Q: What is the target, and where does the binder sit on it?

A: It is a DUF3299 domain-containing protein from Paracoccaceae. The binder, a nanobody, sits on a site made of loops, stretches of strand and a little helix. Nothing here is measured in a lab: the structures are predicted, and each effect is judged from a computed rating of the interface.

Q: Here are the sequences, each numbered straight along its chain rather than by an antibody scheme.

Target: MTTTEPAFLDFDELYSKVGVLGLEFSPRLAELAGQRVRMQGYLAPAHHGEPGPLVLTRAPFAGCSDCGSGHDWPDDSVFVFPTAAQPEFAPGKLTEVEGVLEYGSLRLADPDVLSLVRLRDAAWQDR

Starting nanobody: EVQLVESGGRLVRTGGSLRLSCAASGFTFSTYTMGWFRQAPGKEREVVAAIFSGDGSTYHADFVKGRFTISRDNAKNTVYLQMNSLKPEDTAVYYCAASEIDYDTGRKVILYWGQGTQVTVSS

Structure prediction before any mutation:
């Protein structure tokens, strides 16, 4: 059993670079995959008006409050799947999220979007 | 299960030639953009060449232009790197990579890497 606090994962650590073949996942993701990690950012619903995943972004997302598409999310967005009903979050407020790190291509059904990095069984608190 | 297996790396003299192969399995090869990367000790991995899905257009990094040629054979699920006029600076582990494009957004991501094959160019 470990007493170590979950590792902090910065948005700058998701991808090592963007090149001719596109985004390259960082080695940090491979090191942490399957472990709980902490990230800090801004939460928004991935699909308006529906229960479902949230999206964690580096900066407050200024997009449409009624957008039903994940196509407009920044490349470094992280999809967040809560463990249970969570308290309301305040859009635009810096929030610390903890969850089990997954990475790789996964096409979500609702919203219909390609997810690259995910936090599962996630919980959060305002900062 | 997706696998990329590089082969053909060996020791060659400066000015020599070498052909690398990368055999792919576990995915629909023709729909992926394939690439070669290299990593010398103590250096960051860098793109060498790519061959794009669809029209088969290619990219070659400036440092290999005119010397290296990427090609693919979709019937054999294999991508090749022909390396001519080799220099000691080309010494590195060479990696094959496969990239998927999300046609809805145009976003590309490298999903698969091979384990690499060593190329050593002696003076």

What happens with the binder mutation A50→L? This CDR2 alanine rests against target L21.

A: Predicted binding is far weaker than for the starting design, which remains the current lead. The variant has no reliable pose, but the likely problem is space: leucine is much larger than alanine and could crowd L21.

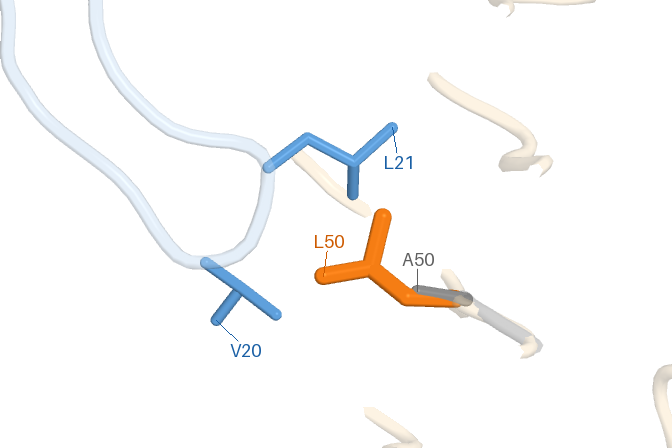
A50→L overlaid on the earlier pose near target V20 and L21, with the old side chain gray, the new one orange and target residues blue. Here and below, any dashes link polar atoms that lie close in one sampled model; some don't hold up in repeat predictions, and the text doesn't count them.

Q: Binder I110, in CDR3, touches target L21 and E24 and shares a backbone hydrogen bond with L23. What does I110→Y do?

A: It is predicted to weaken binding greatly. The tyrosine's contacts are uncertain. Its bulky ring may fit poorly where a compact, branched side chain sat, pulling the paired backbones apart.

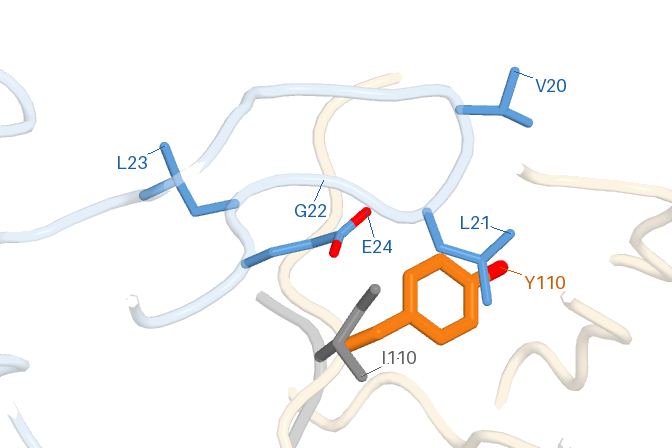
I110→Y overlaid on the earlier pose, with target residues V20 through E24.

Q: Next is F52→W/T105→H. Binder F52 in CDR2 lies against target V20, and T105 in CDR3 against target H71.

A: The pair scores below the current lead, and the complex cannot be modelled with confidence. Both side chains grow, so crowding is plausible, but either mutation could be responsible.

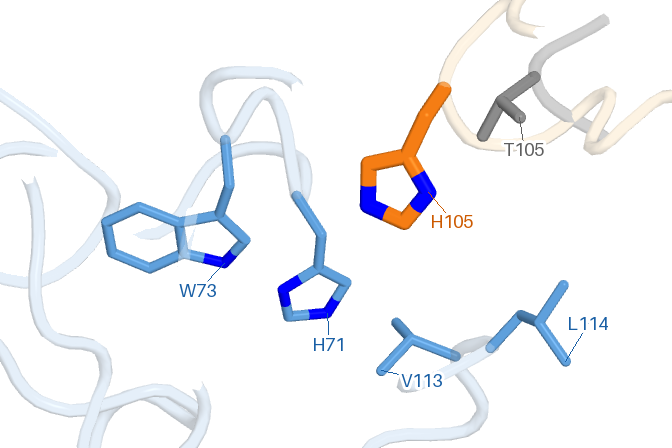
T105→H beside target H71, W73, V113 and L114.

Q: What about D104→G? This CDR3 aspartate touches target H71 and forms a salt bridge with target R107, while sitting near the like charge of target D112.

A: The variant is expected to be a weaker binder. Its placement is unclear. Glycine removes the side chain and also frees the backbone, so the cost may come from a floppier CDR3 and need not reflect the lost charge.

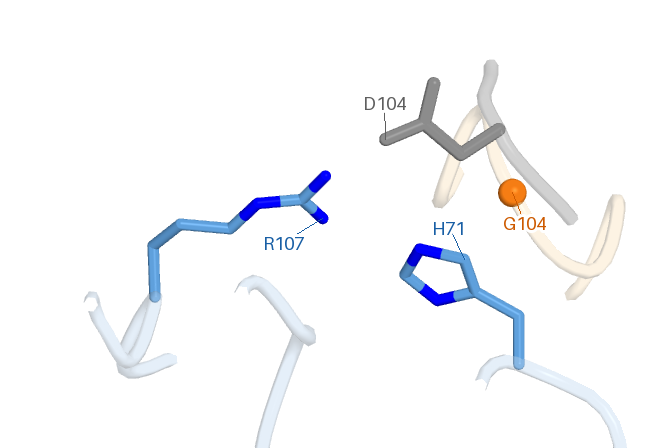
D104→G with target H71 and R107.

Q: Binder V109, in CDR3, nestles among target L23, F25 and L116. How does V109→M fare?

A: It is predicted to bind worse, with no dependable view of the new contacts. Methionine is still hydrophobic, so shape is the likely issue: this patch may suit short, branched valine better than a long, flexible chain.

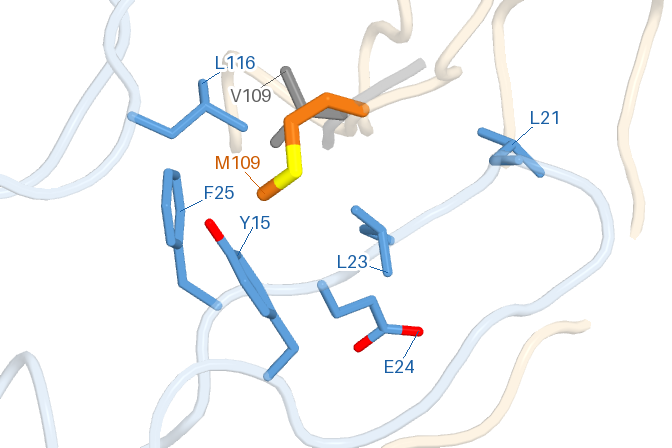
V109→M among target residues including L23, F25 and L116.

Q: And F52→E/S99→E? Binder F52 contacts target V20, while S99 in CDR3 touches target L21 and hydrogen bonds to its backbone.

A: This step scores far below the current lead and yields no trustworthy pose. Both mutations put a negative charge beside hydrophobic target side chains, where shedding water would probably be costly. Their effects cannot be separated.

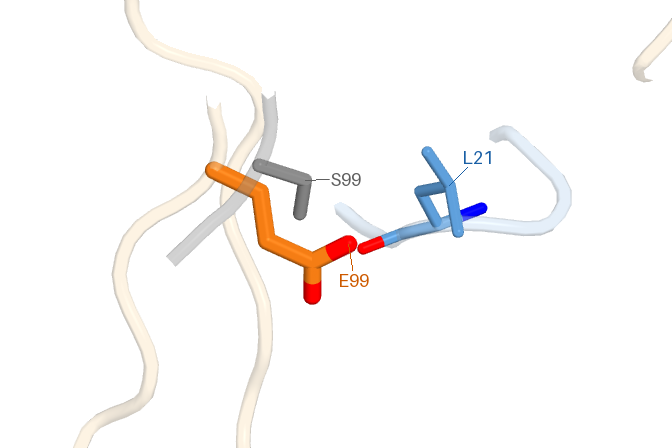
S99→E next to target L21.

Q: Back at binder A50, against target L21, what does A50→V give?

A: Predicted binding is much weaker. The geometry is unresolved, but with valine and leucine both faring badly, the inference is that L21 leaves room for little more than a methyl group here.

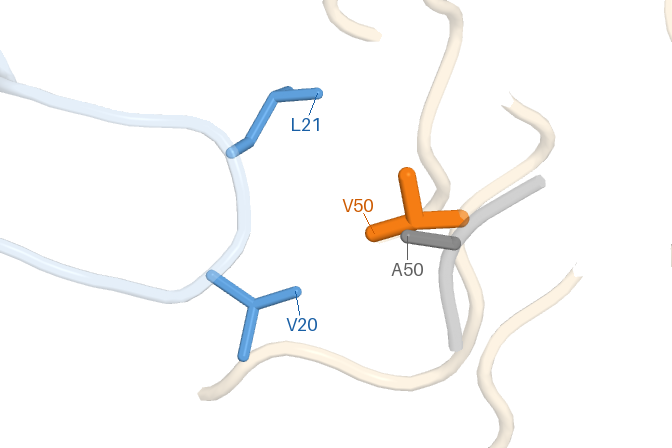
A50→V with target V20 and L21.

Q: Binder K108, in CDR3, hydrogen bonds to the backbone of target V20, and its own backbone pairs with target L23. What about K108→T?

A: That mutation is predicted to weaken binding. No clear pose emerges, though threonine is probably too short to reach the V20 backbone as lysine does.

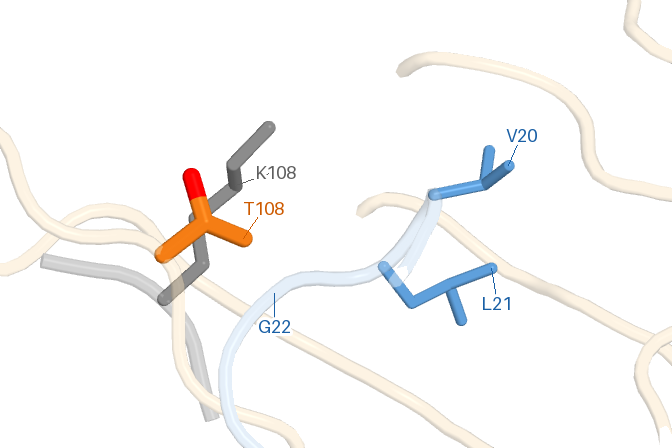
K108→T near target V20, L21 and G22.

Q: The binder has its own R107, in CDR3. It lies against target L23 and D75, forms a salt bridge with D75 and hydrogen bonds to the backbone of target W73. What does R107→I do?

A: It scores about level with the current lead and is not kept. Isoleucine only grazes target L23, D75 and L116, while binder T105 gains contact with target G70. That gain may offset the losses, or the arginine's polar bonds may be worth little in competition with water.

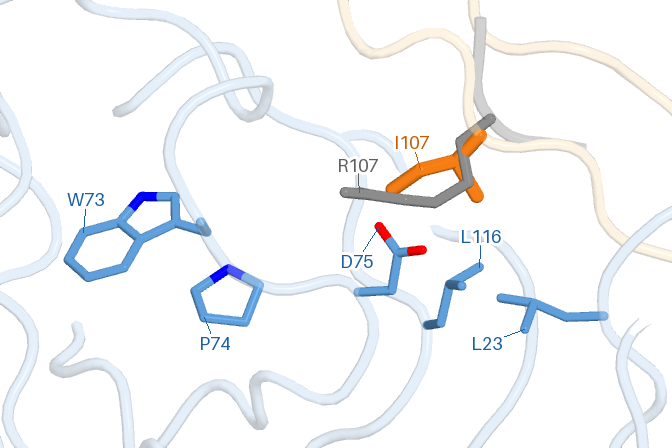
Binder R107→I with target L23, W73, P74, D75 and L116.

Q: What about S99→M, at the binder serine that touches target L21 and bonds to its backbone?

A: The variant is expected to be a far weaker binder, and where it sits is uncertain. Methionine lacks serine's hydroxyl and needs more room. Glutamate is also larger than serine, so both variants are consistent with a tight space beside L21.

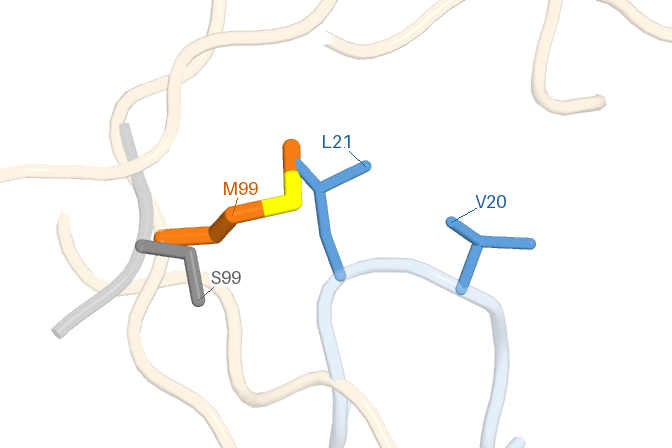
S99→M overlaid on the earlier pose, with target V20 and L21.

Q: Binder E100, in CDR3, hydrogen bonds to target S105. How does E100→D compare?

A: The variant is predicted to bind worse, and its contacts cannot be assigned reliably. Aspartate keeps the charge but is one carbon shorter, which suggests that reach toward S105 matters.

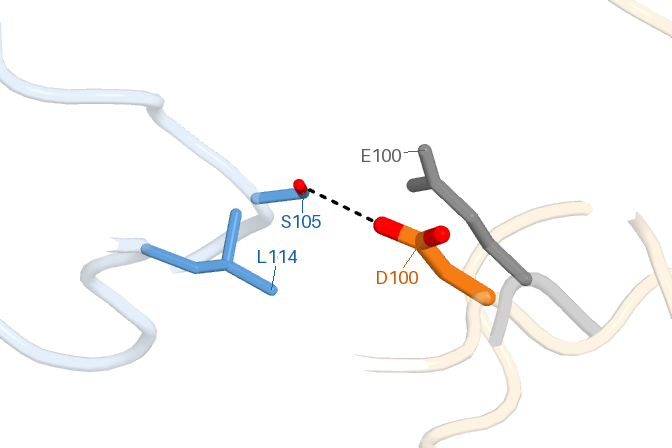
E100→D beside target S105 and L114.

Q: What about D102→L? This CDR3 aspartate forms a salt bridge with target R107 and touches target L114.

A: Predicted binding is weaker. The pose is too uncertain to interpret, but leucine cannot pair with arginine's charge, and any hydrophobic contact with L114 apparently fails to compensate.

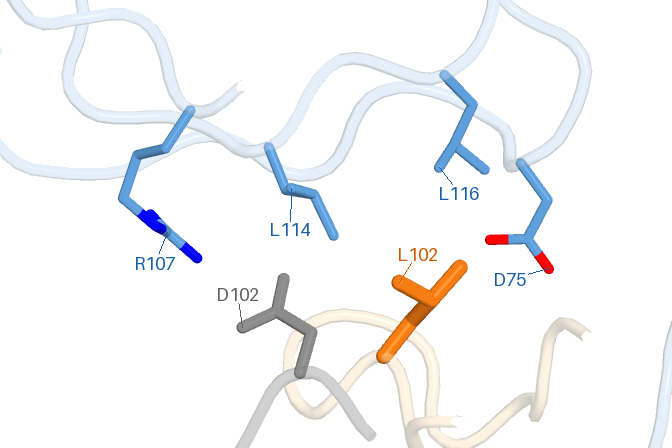
D102→L with target D75, R107, L114 and L116.

Q: Binder L111, near the end of CDR3, rests against target S105. What does L111→A do?

A: It is predicted to strengthen binding, and this variant replaces the starting design as the current lead. Alanine only brushes S105, so added contact is not the explanation. Perhaps a bulky hydrophobic group suits this small polar neighbour poorly, and trimming it lets CDR3 settle.

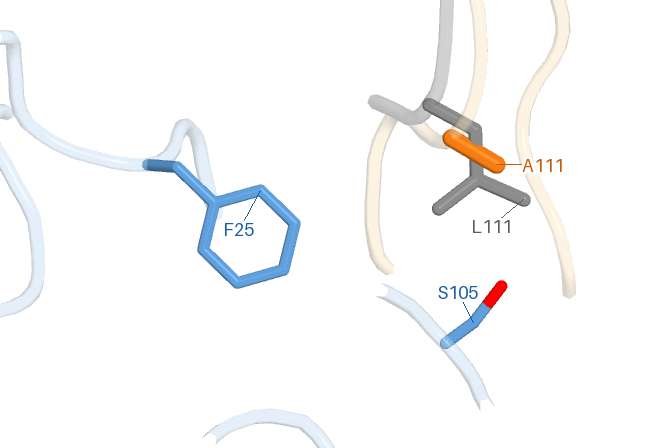
L111→A near target F25 and S105.

Q: Binder T33, in CDR1, makes only glancing contact with target L21. How does T33→N fare?

A: The variant is predicted to bind better, so T33→N joins L111→A in the current lead. Asparagine touches L21 just as lightly, and binder F52 loses its contact with target V20. The contacts do not explain the gain.

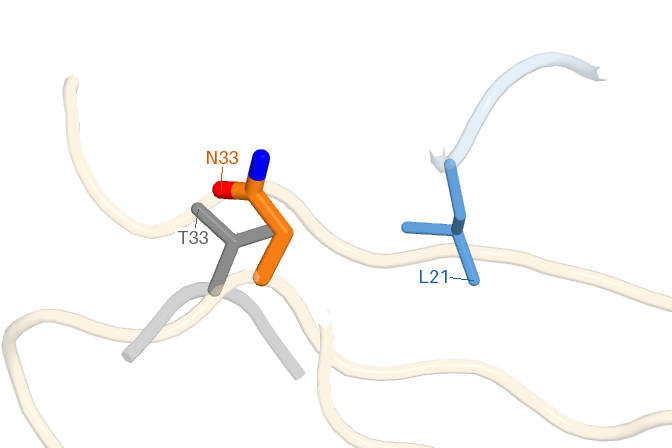
T33→N beside target L21.

Q: Next is G54→D/I101→V. Neither binder G54 in CDR2 nor I101 in CDR3 is in consistent contact with the target.

A: The pair scores above the current lead, and both mutations are carried forward. The new residues make no lasting contact either. An indirect effect on loop shape is possible, but neither mutation can be credited alone.

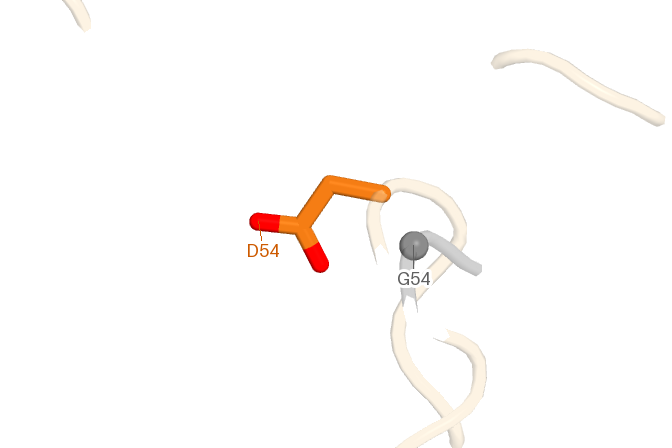
G54→D, with no target residue close enough to be drawn.

Q: And M34→S/Y59→N? Binder M34 in CDR1 just grazes target L21, while Y59 in CDR2 lies against target V20.

A: Predicted binding is far weaker, and the current lead stands. Serine still grazes L21, but asparagine keeps only faint contact with V20. Losing the aromatic ring may uncover that valine, while replacing M34, which typically points into a nanobody's core, may unsettle CDR1. Either could account for the drop.

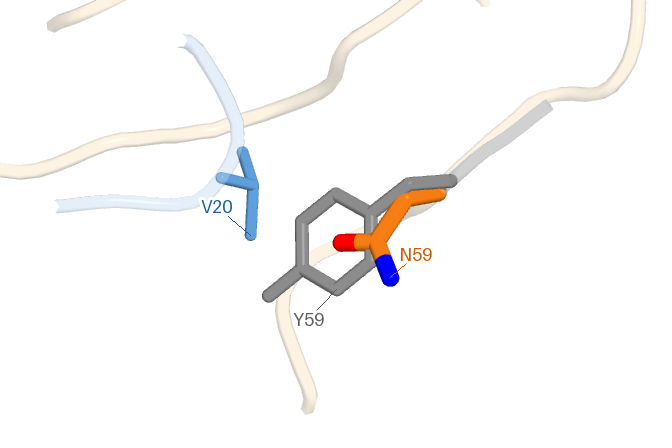
Y59→N next to target V20.

Q: Returning to binder K108, with its bonds to the backbones of target V20 and L23, what does K108→L give?

A: It is predicted to bind much worse. Leucine keeps the backbone pairing with L23 and leans on target L21, but the bond to V20 disappears, and binder E100 loses contact with target L114. Together with threonine, this suggests that the position needs both length and a hydrogen bond donor at the tip.

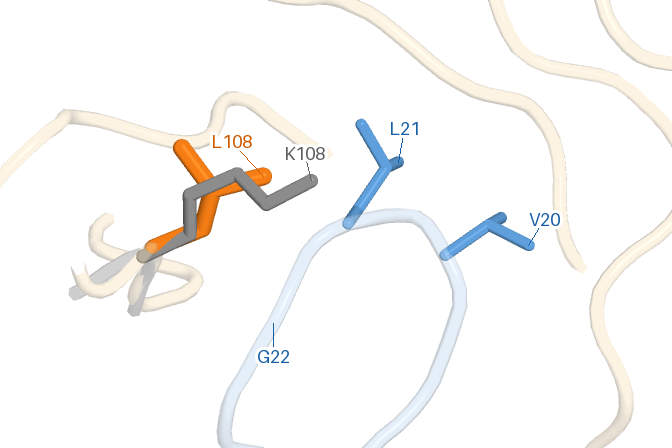
K108→L with target V20, L21 and G22.

Q: In the current lead, binder D104 forms a salt bridge with target R107. What about D104→T?

A: Predicted binding is essentially unchanged, and the mutation is not kept. Threonine only skims target R107 and D112, so the salt bridge seems dispensable. That fits the idea that glycine's cost comes from flexibility, although the two steps start from different designs.

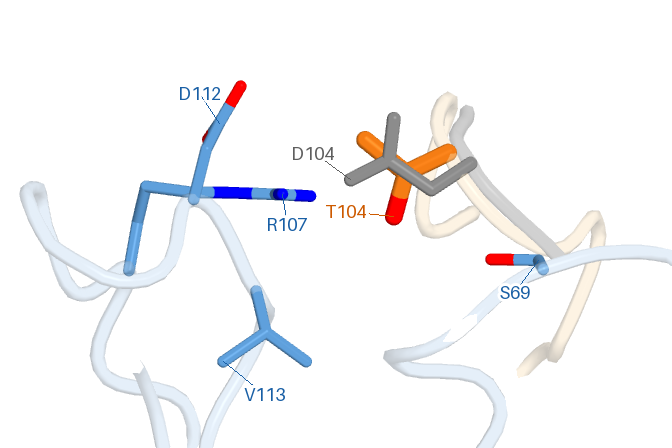
D104→T near target S69, R107, D112 and V113.

Q: Which design comes out best overall?

A: The one carrying T33→N/G54→D/I101→V/L111→A. It is expected to be a far stronger binder than the starting design, and its interface is predicted with moderate confidence.

Final nanobody: EVQLVESGGRLVRTGGSLRLSCAASGFTFSTYNMGWFRQAPGKEREVVAAIFSDDGSTYHADFVKGRFTISRDNAKNTVYLQMNSLKPEDTAVYYCAASEVDYDTGRKVIAYWGQGTQVTVSS

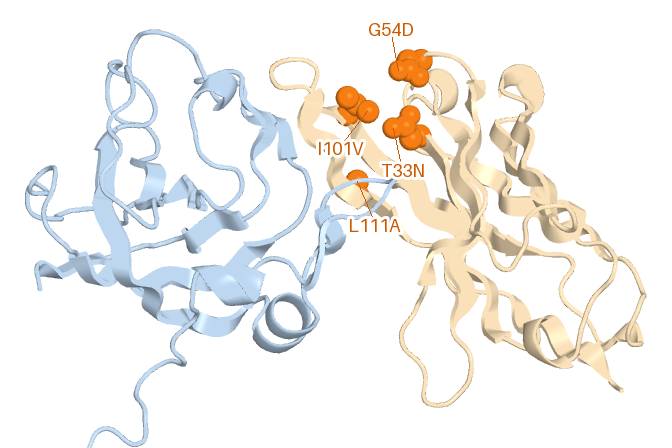
The whole final complex, with the target pale blue, the binder pale orange and the side chains that differ from the start as orange spheres.

Q: So what does this target want from a binder?

A: The predictions favor a close fit around target V20 and L21. Binder F37, A50, S99 and I110 surround L21, while binder V47 and Y59 cover V20. Position 50 does best as a tiny side chain, and 99 as a small one with a hydroxyl.

In CDR3, the backbones of K108 and I110 pair with target L23. The favored side chains are lysine at 108, reaching the V20 backbone, and branched hydrophobic ones at 109 and 110. Glutamate is preferred at 100 for reaching target S105, and aspartate at 102 for pairing with target R107. Binder positions 104 and 107 can each give up a salt bridge with little predicted change, and 111 does better as alanine than leucine. The predictions also favor binder N33 and the D54/V101 pair, for reasons the contacts leave open.

They argue against extra bulk around target L21, a longer side chain at binder 109, glycine at 104, and losing the polar contacts made by binder 99, 100, 102 and 108.